# Edits to a minibinder against bacterial thioredoxin

The target is bacterial thioredoxin: MAKEFTDSEMDNLLAQESLIVIDFWAEWCGPCKKLSPVIDELAEEYDGVVDIRKCDVEENVEVASKFGVMAIPTIVLVKGGKEITRRTGTIKKDQLKSLIEENK

The starting binder is: GPKVKVTPEYVKEDGQPYVRISVEMNKKADEEEVEEKLDVDNEEIRESFAKVIEEILSQDDDDEDEIKEVYFRFPGDVDEDELLQ

Predicted starting complex, target first:
Amino acid sequence: MAKEFTDSEMDNLLAQESLIVIDFWAEWCGPCKKLSPVIDELAEEYDGVVDIRKCDVEENVEVASKFGVMAIPTIVLVKGGKEITRRTGTIKKDQLKSLIEENK
Amino acid sequence: GPKVKVTPEYVKEDGQPYVRISVEMNKKADEEEVEEKLDVDNEEIRESFAKVIEEILSQDDDDEDEIKEVYFRFPGDVDEDELLQ
């Protein structure tokens, strides 16, 4: 199960130097909920290597605003406190895994 | 020629209006034909929509036949009547 990325934890999480993957989602977003098990699988596969998290945009408005997320699902990769890339819209597990491997 | 088709769809779920964007890419071609325009009266919404479309079209994606689905949430208060006009 992927951990959450929340407004209250944002400053601490962004202080990390290693790769963080953020899945922006909402309960009203069907494609987001279909992507959720893929995110959970990758979080388990990358446990201890890449920090993979989910961010509910309805609960965490400050995080969503910080990254300028206007459409979901959106996957944002952060390294050294900076966004290095993102993917907007549906994505398959293999594509997301390749993206993670290129940037870890 | 390549075809990029953008189909906006106005959806309401649990009292929350949003726009679903479907982007279909034709793998057999190597050129874009025309970006679909979203016909709304709000310039800020049009700019936000165009930015999301540009992000999707610029993504390195080996599966060009797959329809990319994204749900766009309009910033600020959303007027359902304006979304459906």
């Amino acid at each position: 199960m992927a951990k959450e990325f929340t407004d209250s934890e944002m400053d601490n999480l962004l202080a990390q130097e290693s790769l963080i993957v953020i899945d922006f989602w909402a309960e009203w977003c069907g494609p987001c909920k279909k992507l959720s098990p893929v995110i959970d699988e990758l979080a388990e596969e990358y446990d201890g290597v890449v920090d993979i998290r989910k961010c509910d945009v309805e609960e965490n408005v400050e995080v969503a605003s910080k990254f300028g997320v206007m459409a979901i699902p959106t996957i944002v990769l952060v390294k050294g406190g900076k966004e290095i890339t993102r993917r907007t819209g549906t994505i398959k597990k293999d594509q997301l895994k390749s993206l993670i491997e290129e940037n870890k | 020629g390549p075809k990029v088709k953008v189909t906006p769809e106005y959806v309401k779920e649990d009292g929350q209006p949003y726009v679903r964007i479907s982007v279909e890419m034709n793998k057999k071609a190597d050129e874009e034909e025309v970006e679909e325009k979203l016909d709304v009266d709000n310039e800020e919404i049009r700019e936000s929509f165009a930015k999301v479309i540009e992000e999707i079209l610029s993504q390195d994606d080996d599966d060009e036949d797959e329809i990319k689905e994204v749900y766009f949430r309009f910033p600020g208060d959303v007027d359902e009547d304006e979304l459906l006009q």

All structures and effects described here are predictions from a structural model, plausible but untested by experiment.

## E13D+K51L+Q59S

Built from the starting design, the first baseline, E13D+K51L+Q59S is predicted to be the weaker binder. In the baseline, E13 rests against target W28, K51 makes no lasting contact, and loop residue Q59 lies against target R87 while hydrogen bonding to the backbone of T88. The shorter aspartate and serine may fall short of these partners, but the variant has no reliable pose, and the edits cannot be judged separately.

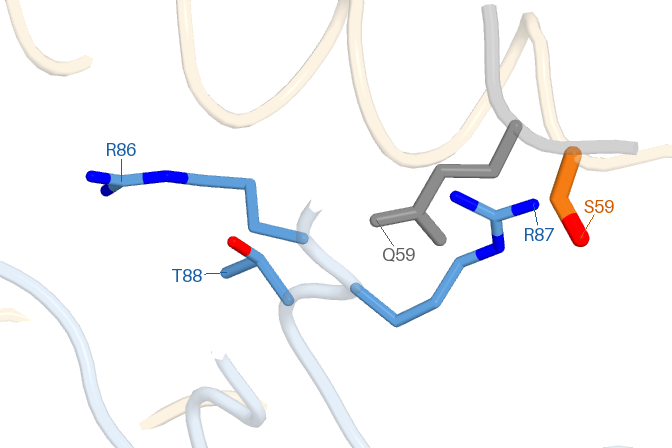
Q59S beside target R86, R87 and T88, with the old side chain gray, the new one orange and target residues blue. Each close-up shows one of several predicted models, with close polar atoms joined by dashes; the description keeps to bonds found in a majority of the models.

## Y71M

The predicted effect of Y71M on binding is favorable, and the variant becomes the baseline. On the binder's third strand, methionine, like tyrosine, packs against target W28, C29 and P31 and keeps a backbone hydrogen bond with target I72. Its flexible, nonpolar side chain may fit this patch better than a rigid ring. The gain comes although binder D63 loses its salt bridge to target K92, and binder R73 its backbone bond to target M70.

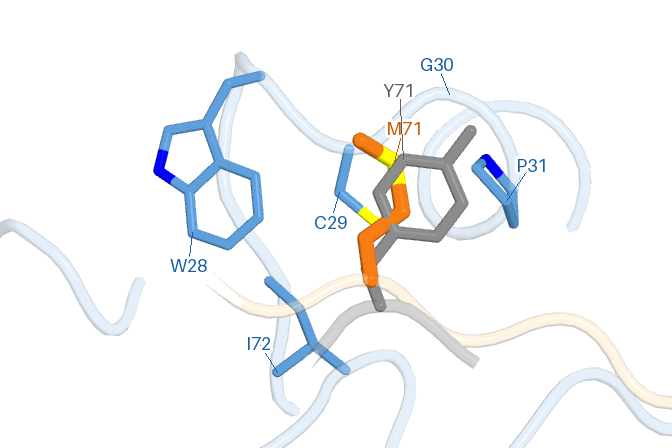
Y71M among target W28, C29, G30, P31 and I72.

## Q59N+E66L+K68L

Incorporating Q59N+E66L+K68L is expected to reduce affinity sharply. In the baseline, Q59 contacts target R87 and T88, loop residue E66 grazes target T90 and Q95, and K68, on the third strand, hydrogen bonds to the T90 backbone. Shortening the glutamine and placing leucines on a polar surface could both be costly, but the variant cannot be placed with confidence and no edit is isolated.

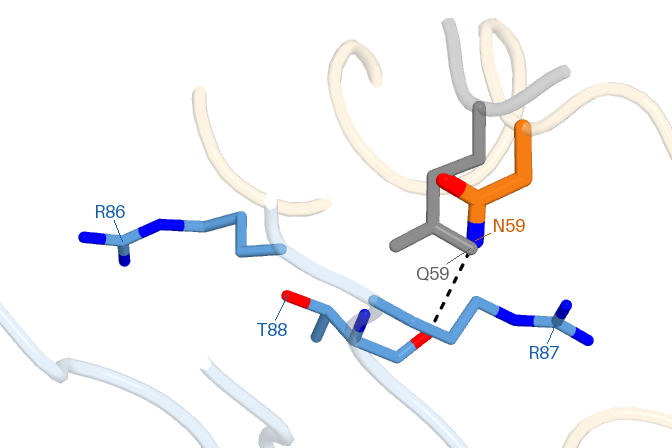
Q59N near target R86, R87 and T88.

## E13K+M71L+F72Q

The E13K+M71L+F72Q variant is modelled as a far weaker binder than the baseline, with no dependable pose. It reverses a charge beside target W28, puts a branched side chain at binder position 71, and replaces the phenylalanine covering target A71 with a polar amide. Losing that nonpolar cover is one possible cause among several.

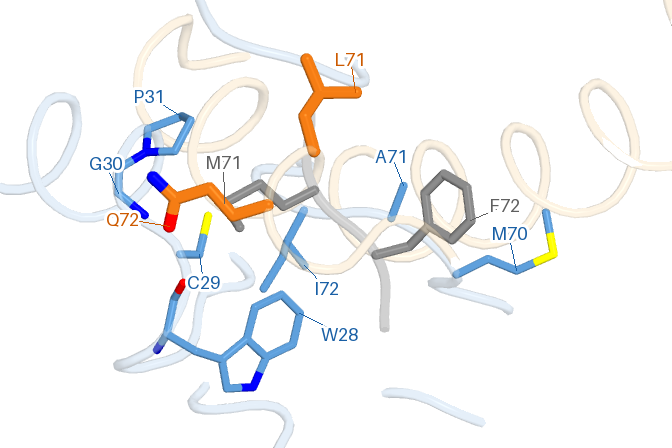
M71L and F72Q laid onto the baseline pose, near target W28, C29, P31, M70, A71 and I72.

## E55K

The computed effect of E55K is strongly unfavorable. Binder E55, in the second helix, hydrogen bonds to target T88, whereas the lysine variant finds no convincing pose. Lysine cannot accept a hydrogen bond through its side chain and brings positive charge toward target R86, either of which could explain the loss.

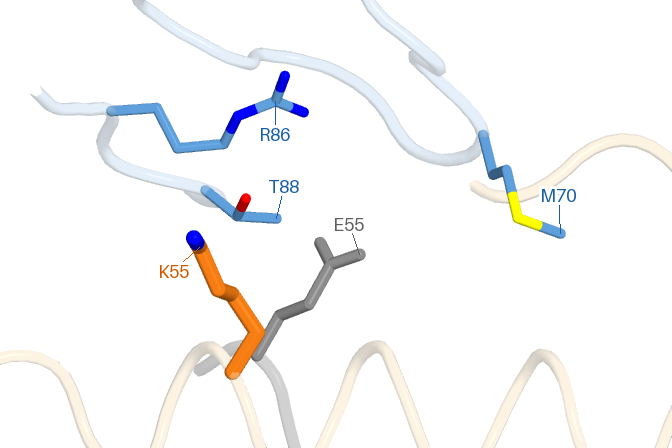
E55K near target M70, R86 and T88.

## Y18F

Introducing Y18F is predicted to leave affinity about the same, so the baseline stands. Both rings pack against target W28 from the binder's second strand, which suggests that the tyrosine hydroxyl contributes little.

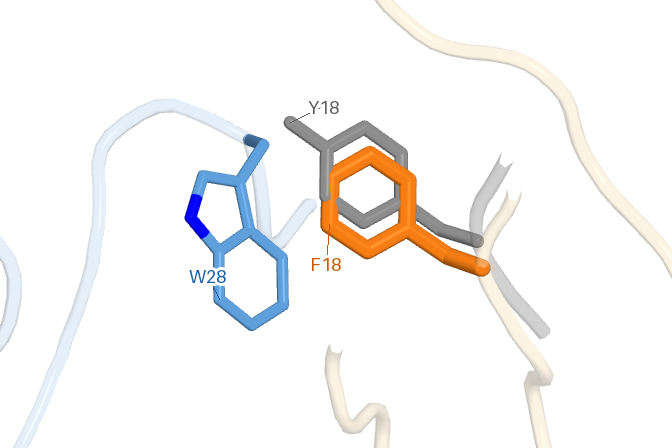
Y18F beside target W28.

## D62S

The D62S variant is expected to bind about as well as the baseline and is not retained. Neither aspartate nor serine at this loop position holds a contact with the target, consistent with the charge being dispensable.

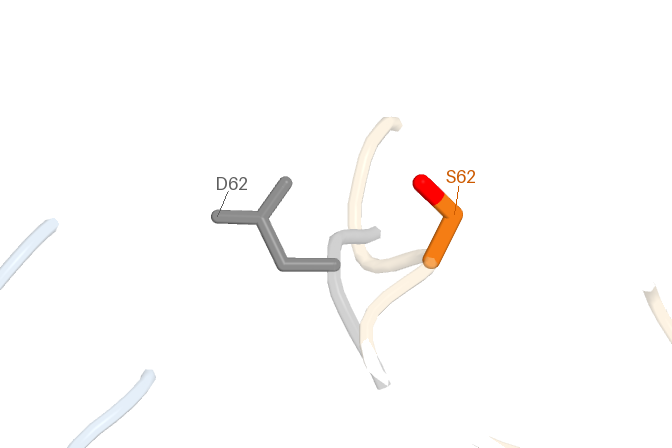
D62S, with no target residue close enough to be drawn.

## M71L

On its own, M71L has an unfavorable predicted effect. Leucine keeps the packing against target W28, C29 and P31 and the backbone bond to I72, and binder F72 even gains contact with target M70. The contacts therefore do not explain the loss. Since methionine outperforms both leucine and tyrosine, the site may prefer a slender, unbranched side chain.

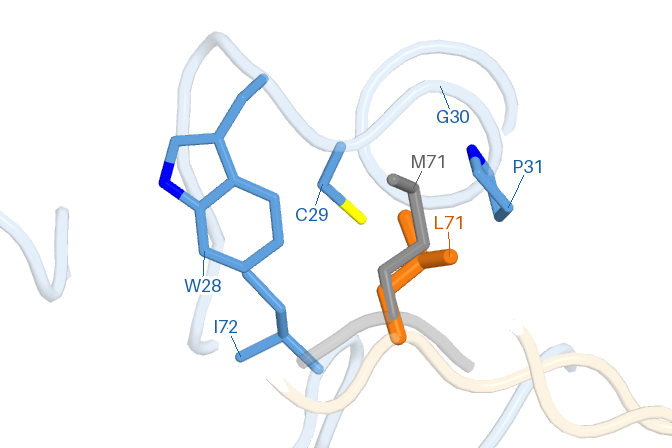
M71L among target W28, C29, G30, P31 and I72.

## E66R

Incorporating E66R is computed to reduce affinity. The glutamate brushes target T90 and Q95, while the arginine settles on no partner, although binder F72 again picks up target M70. Such faint contacts say little, but a positive charge may be unwelcome near target K92.

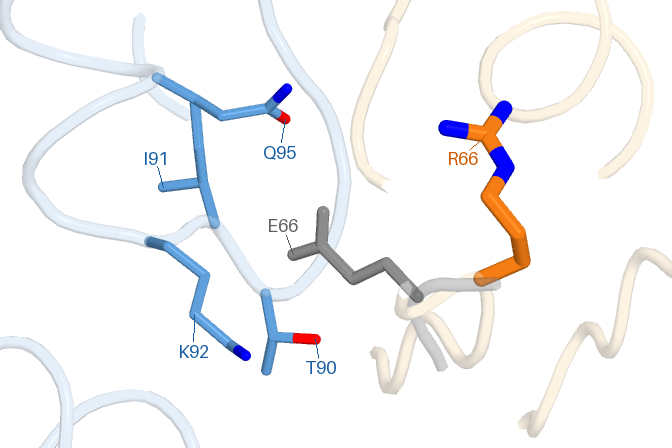
E66R near target T90, I91, K92 and Q95.

## I67M

The I67M variant is predicted to be neither appreciably stronger nor weaker, and the baseline is kept. Both side chains only skim target T90, so this loop position probably buries too little surface for shape to matter.

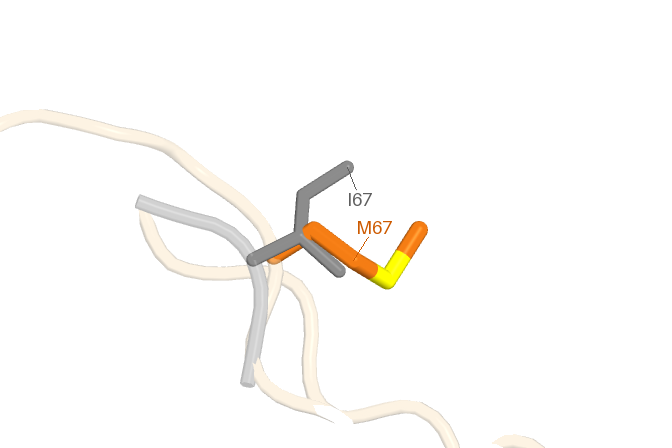
I67M, with no target residue near enough to be shown.

## D60T

The modelled effect of D60T is essentially null, and the edit is not carried forward. The loop aspartate's marginal contact with target R87 disappears, and binder Q59 stops packing against target T88. Neither contact appears to contribute much.

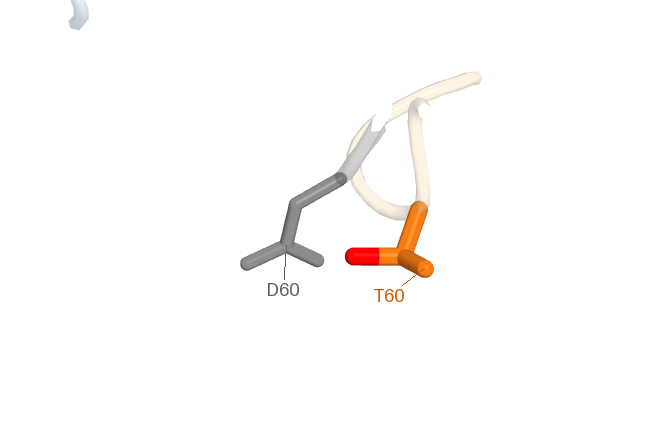
D60T, with no target residue within drawing range.

## S48I+D61N+F72M

Incorporating S48I+D61N+F72M is not expected to alter affinity much, and the baseline remains. In the second helix, isoleucine reaches target M70, where S48 has no stable contact. Loop residue D61 gives up its salt bridge to target R87 on becoming asparagine, and binder M72 covers target A71 as phenylalanine does. A gain and a loss may cancel, or each may be small.

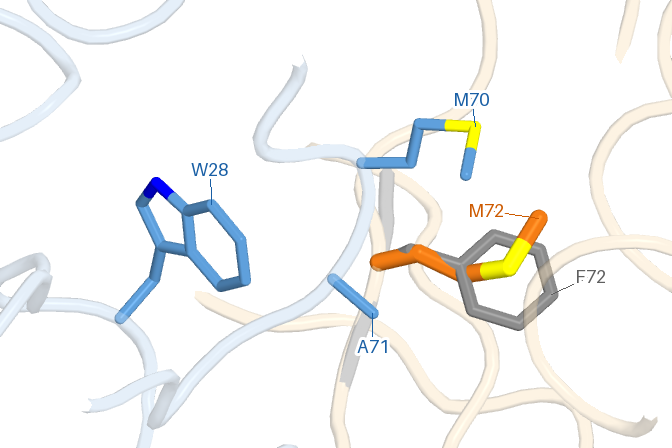
F72M near target W28, M70 and A71.

## V52A+I56K+D63N

The V52A+I56K+D63N variant is predicted to be much the weaker binder and lacks a trustworthy pose. In the baseline's second helix, V52 packs against target A71 and I56 against target T88, while loop residue D63 lightly touches target K92 and Q95. Shrinking one nonpolar side chain and charging the other plausibly disrupts the helix face, though the edits are not tested apart.

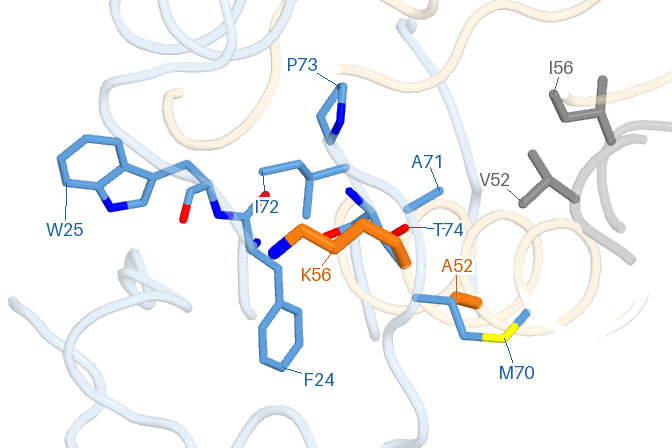
V52A and I56K laid onto the baseline pose, near target M70, A71, I72 and P73.

## R73E

The predicted effect of R73E is strongly favorable, and the variant becomes the baseline. Both residues pack against target W28 from the third strand, but arginine forms a salt bridge with target E58, whereas glutamate places a like charge beside it. That exchange would ordinarily be a penalty and does not explain the result.

Elsewhere, binder R20 replaces Y18 against target W28, binder V70 gains target G89, and binder Q59 loses its packing on T88. The benefit may come from a small shift in how the binder sits.

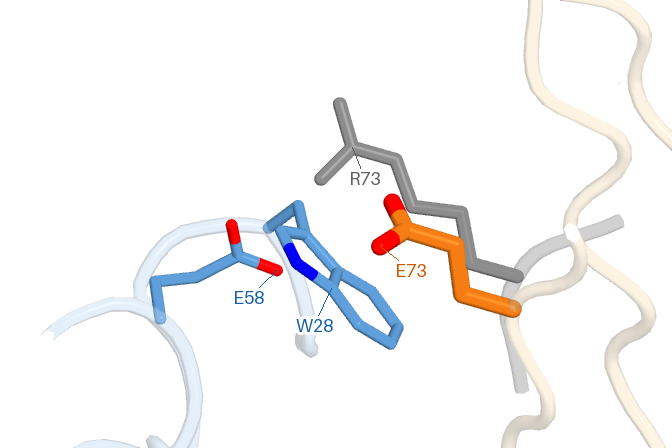
R73E beside target W28 and E58.

## M25L+K28L+F72M

Incorporating M25L+K28L+F72M is expected to boost affinity, and all three edits pass into the baseline. Binder positions 25, in the second strand, and 28, in a loop, have no persistent target contact before or after, and M72 keeps the packing on target A71. Binder K51 and V52 now reach target M70, and binder V70 reaches target I72. The edits may help the helix and strand settle onto the target, but none can be credited alone, and F72M has already appeared in a neutral combination.

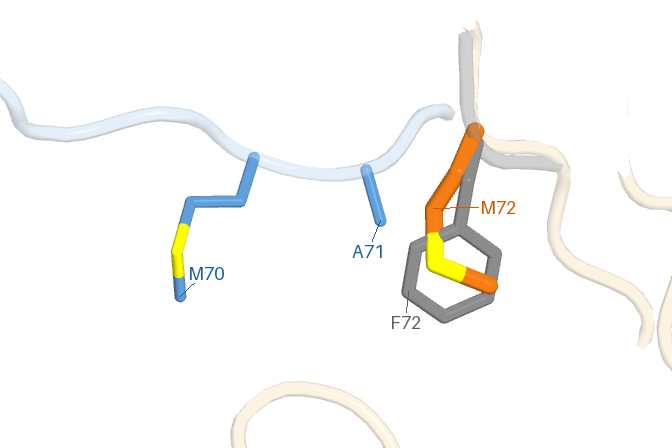
F72M beside target M70 and A71.

## E73R

The E73R variant, which restores the original arginine, is computed to be a far weaker binder than the baseline. Packing against target W28 persists, the salt bridge to target E58 returns, and binder E55 gains packing against target R86 and T88. These apparently helpful contacts again fail to account for the outcome, but the preference for glutamate now holds in two backgrounds.

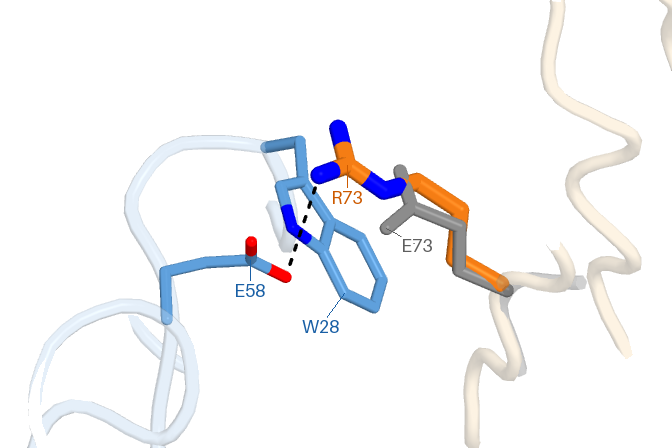
E73R beside target W28 and E58.

## K51Y+E55T+Q59V

The modelled effect of K51Y+E55T+Q59V is strongly unfavorable, and no credible pose emerges. In the baseline, K51 lies against target M70, E55 forms a salt bridge with target R86 and a hydrogen bond to T88, and Q59 packs against R87 and T88 and bonds to the T88 backbone. Threonine and valine probably cannot reproduce these long polar contacts, though the bulky tyrosine may also contribute.

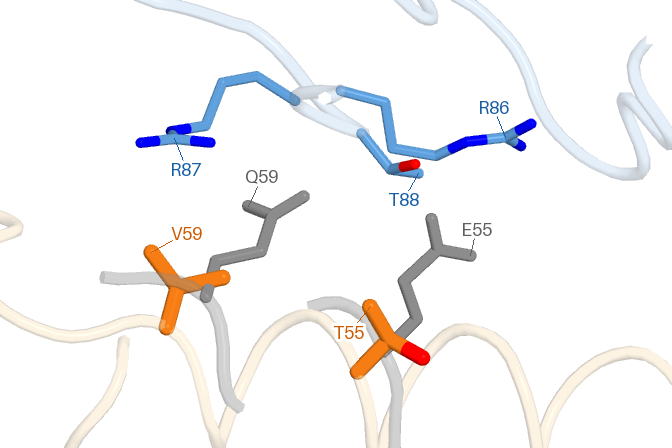
Q59V and E55T laid onto the baseline pose, near target R86, R87 and T88.

## The final design and what the target favors

The best design carries M25L+K28L+Y71M+F72M+R73E. It is predicted to bind far better than the start, through a confidently modelled interface.

Its sequence is: GPKVKVTPEYVKEDGQPYVRISVELNKLADEEEVEEKLDVDNEEIRESFAKVIEEILSQDDDDEDEIKEVMMEFPGDVDEDELLQ

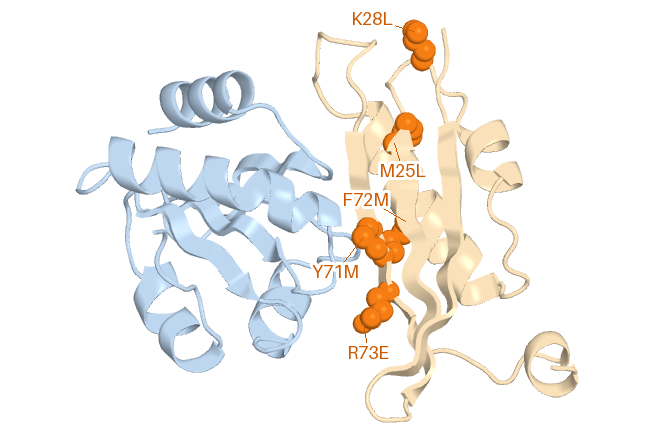
The final complex, with the target pale blue, the binder pale orange and side chains that differ from the start as orange spheres.

The predictions favor a binder strand that makes backbone hydrogen bonds from position 69 to target T90 and from position 71 to target I72. At binder position 71, methionine suits the target's W28, C29 and P31 better than tyrosine or leucine. Binder position 73 favors glutamate over arginine, despite the neighboring target E58. Nonpolar side chains at binder positions 52, 56, 70 and 72 cover target M70, A71, I72, T88 and G89, although their individual importance is not established.

Polar contacts complete the interface. Binder E55 engages target R86 and T88, Q59 and K68 bond to the backbone of target T88 and T90 respectively, E66 meets target K92 and Q95, and E69 pairs with target K34. Binder positions 18, 60, 62 and 67 tolerate the edits tried without benefiting.

The predictions argue against lysine at binder position 55 and arginine at 66 or 73. On the weaker evidence of combined edits, they also discourage shortening Q59 or making the nonpolar contact positions smaller or more polar. An added salt bridge is not in itself a sign of stronger predicted binding to this target.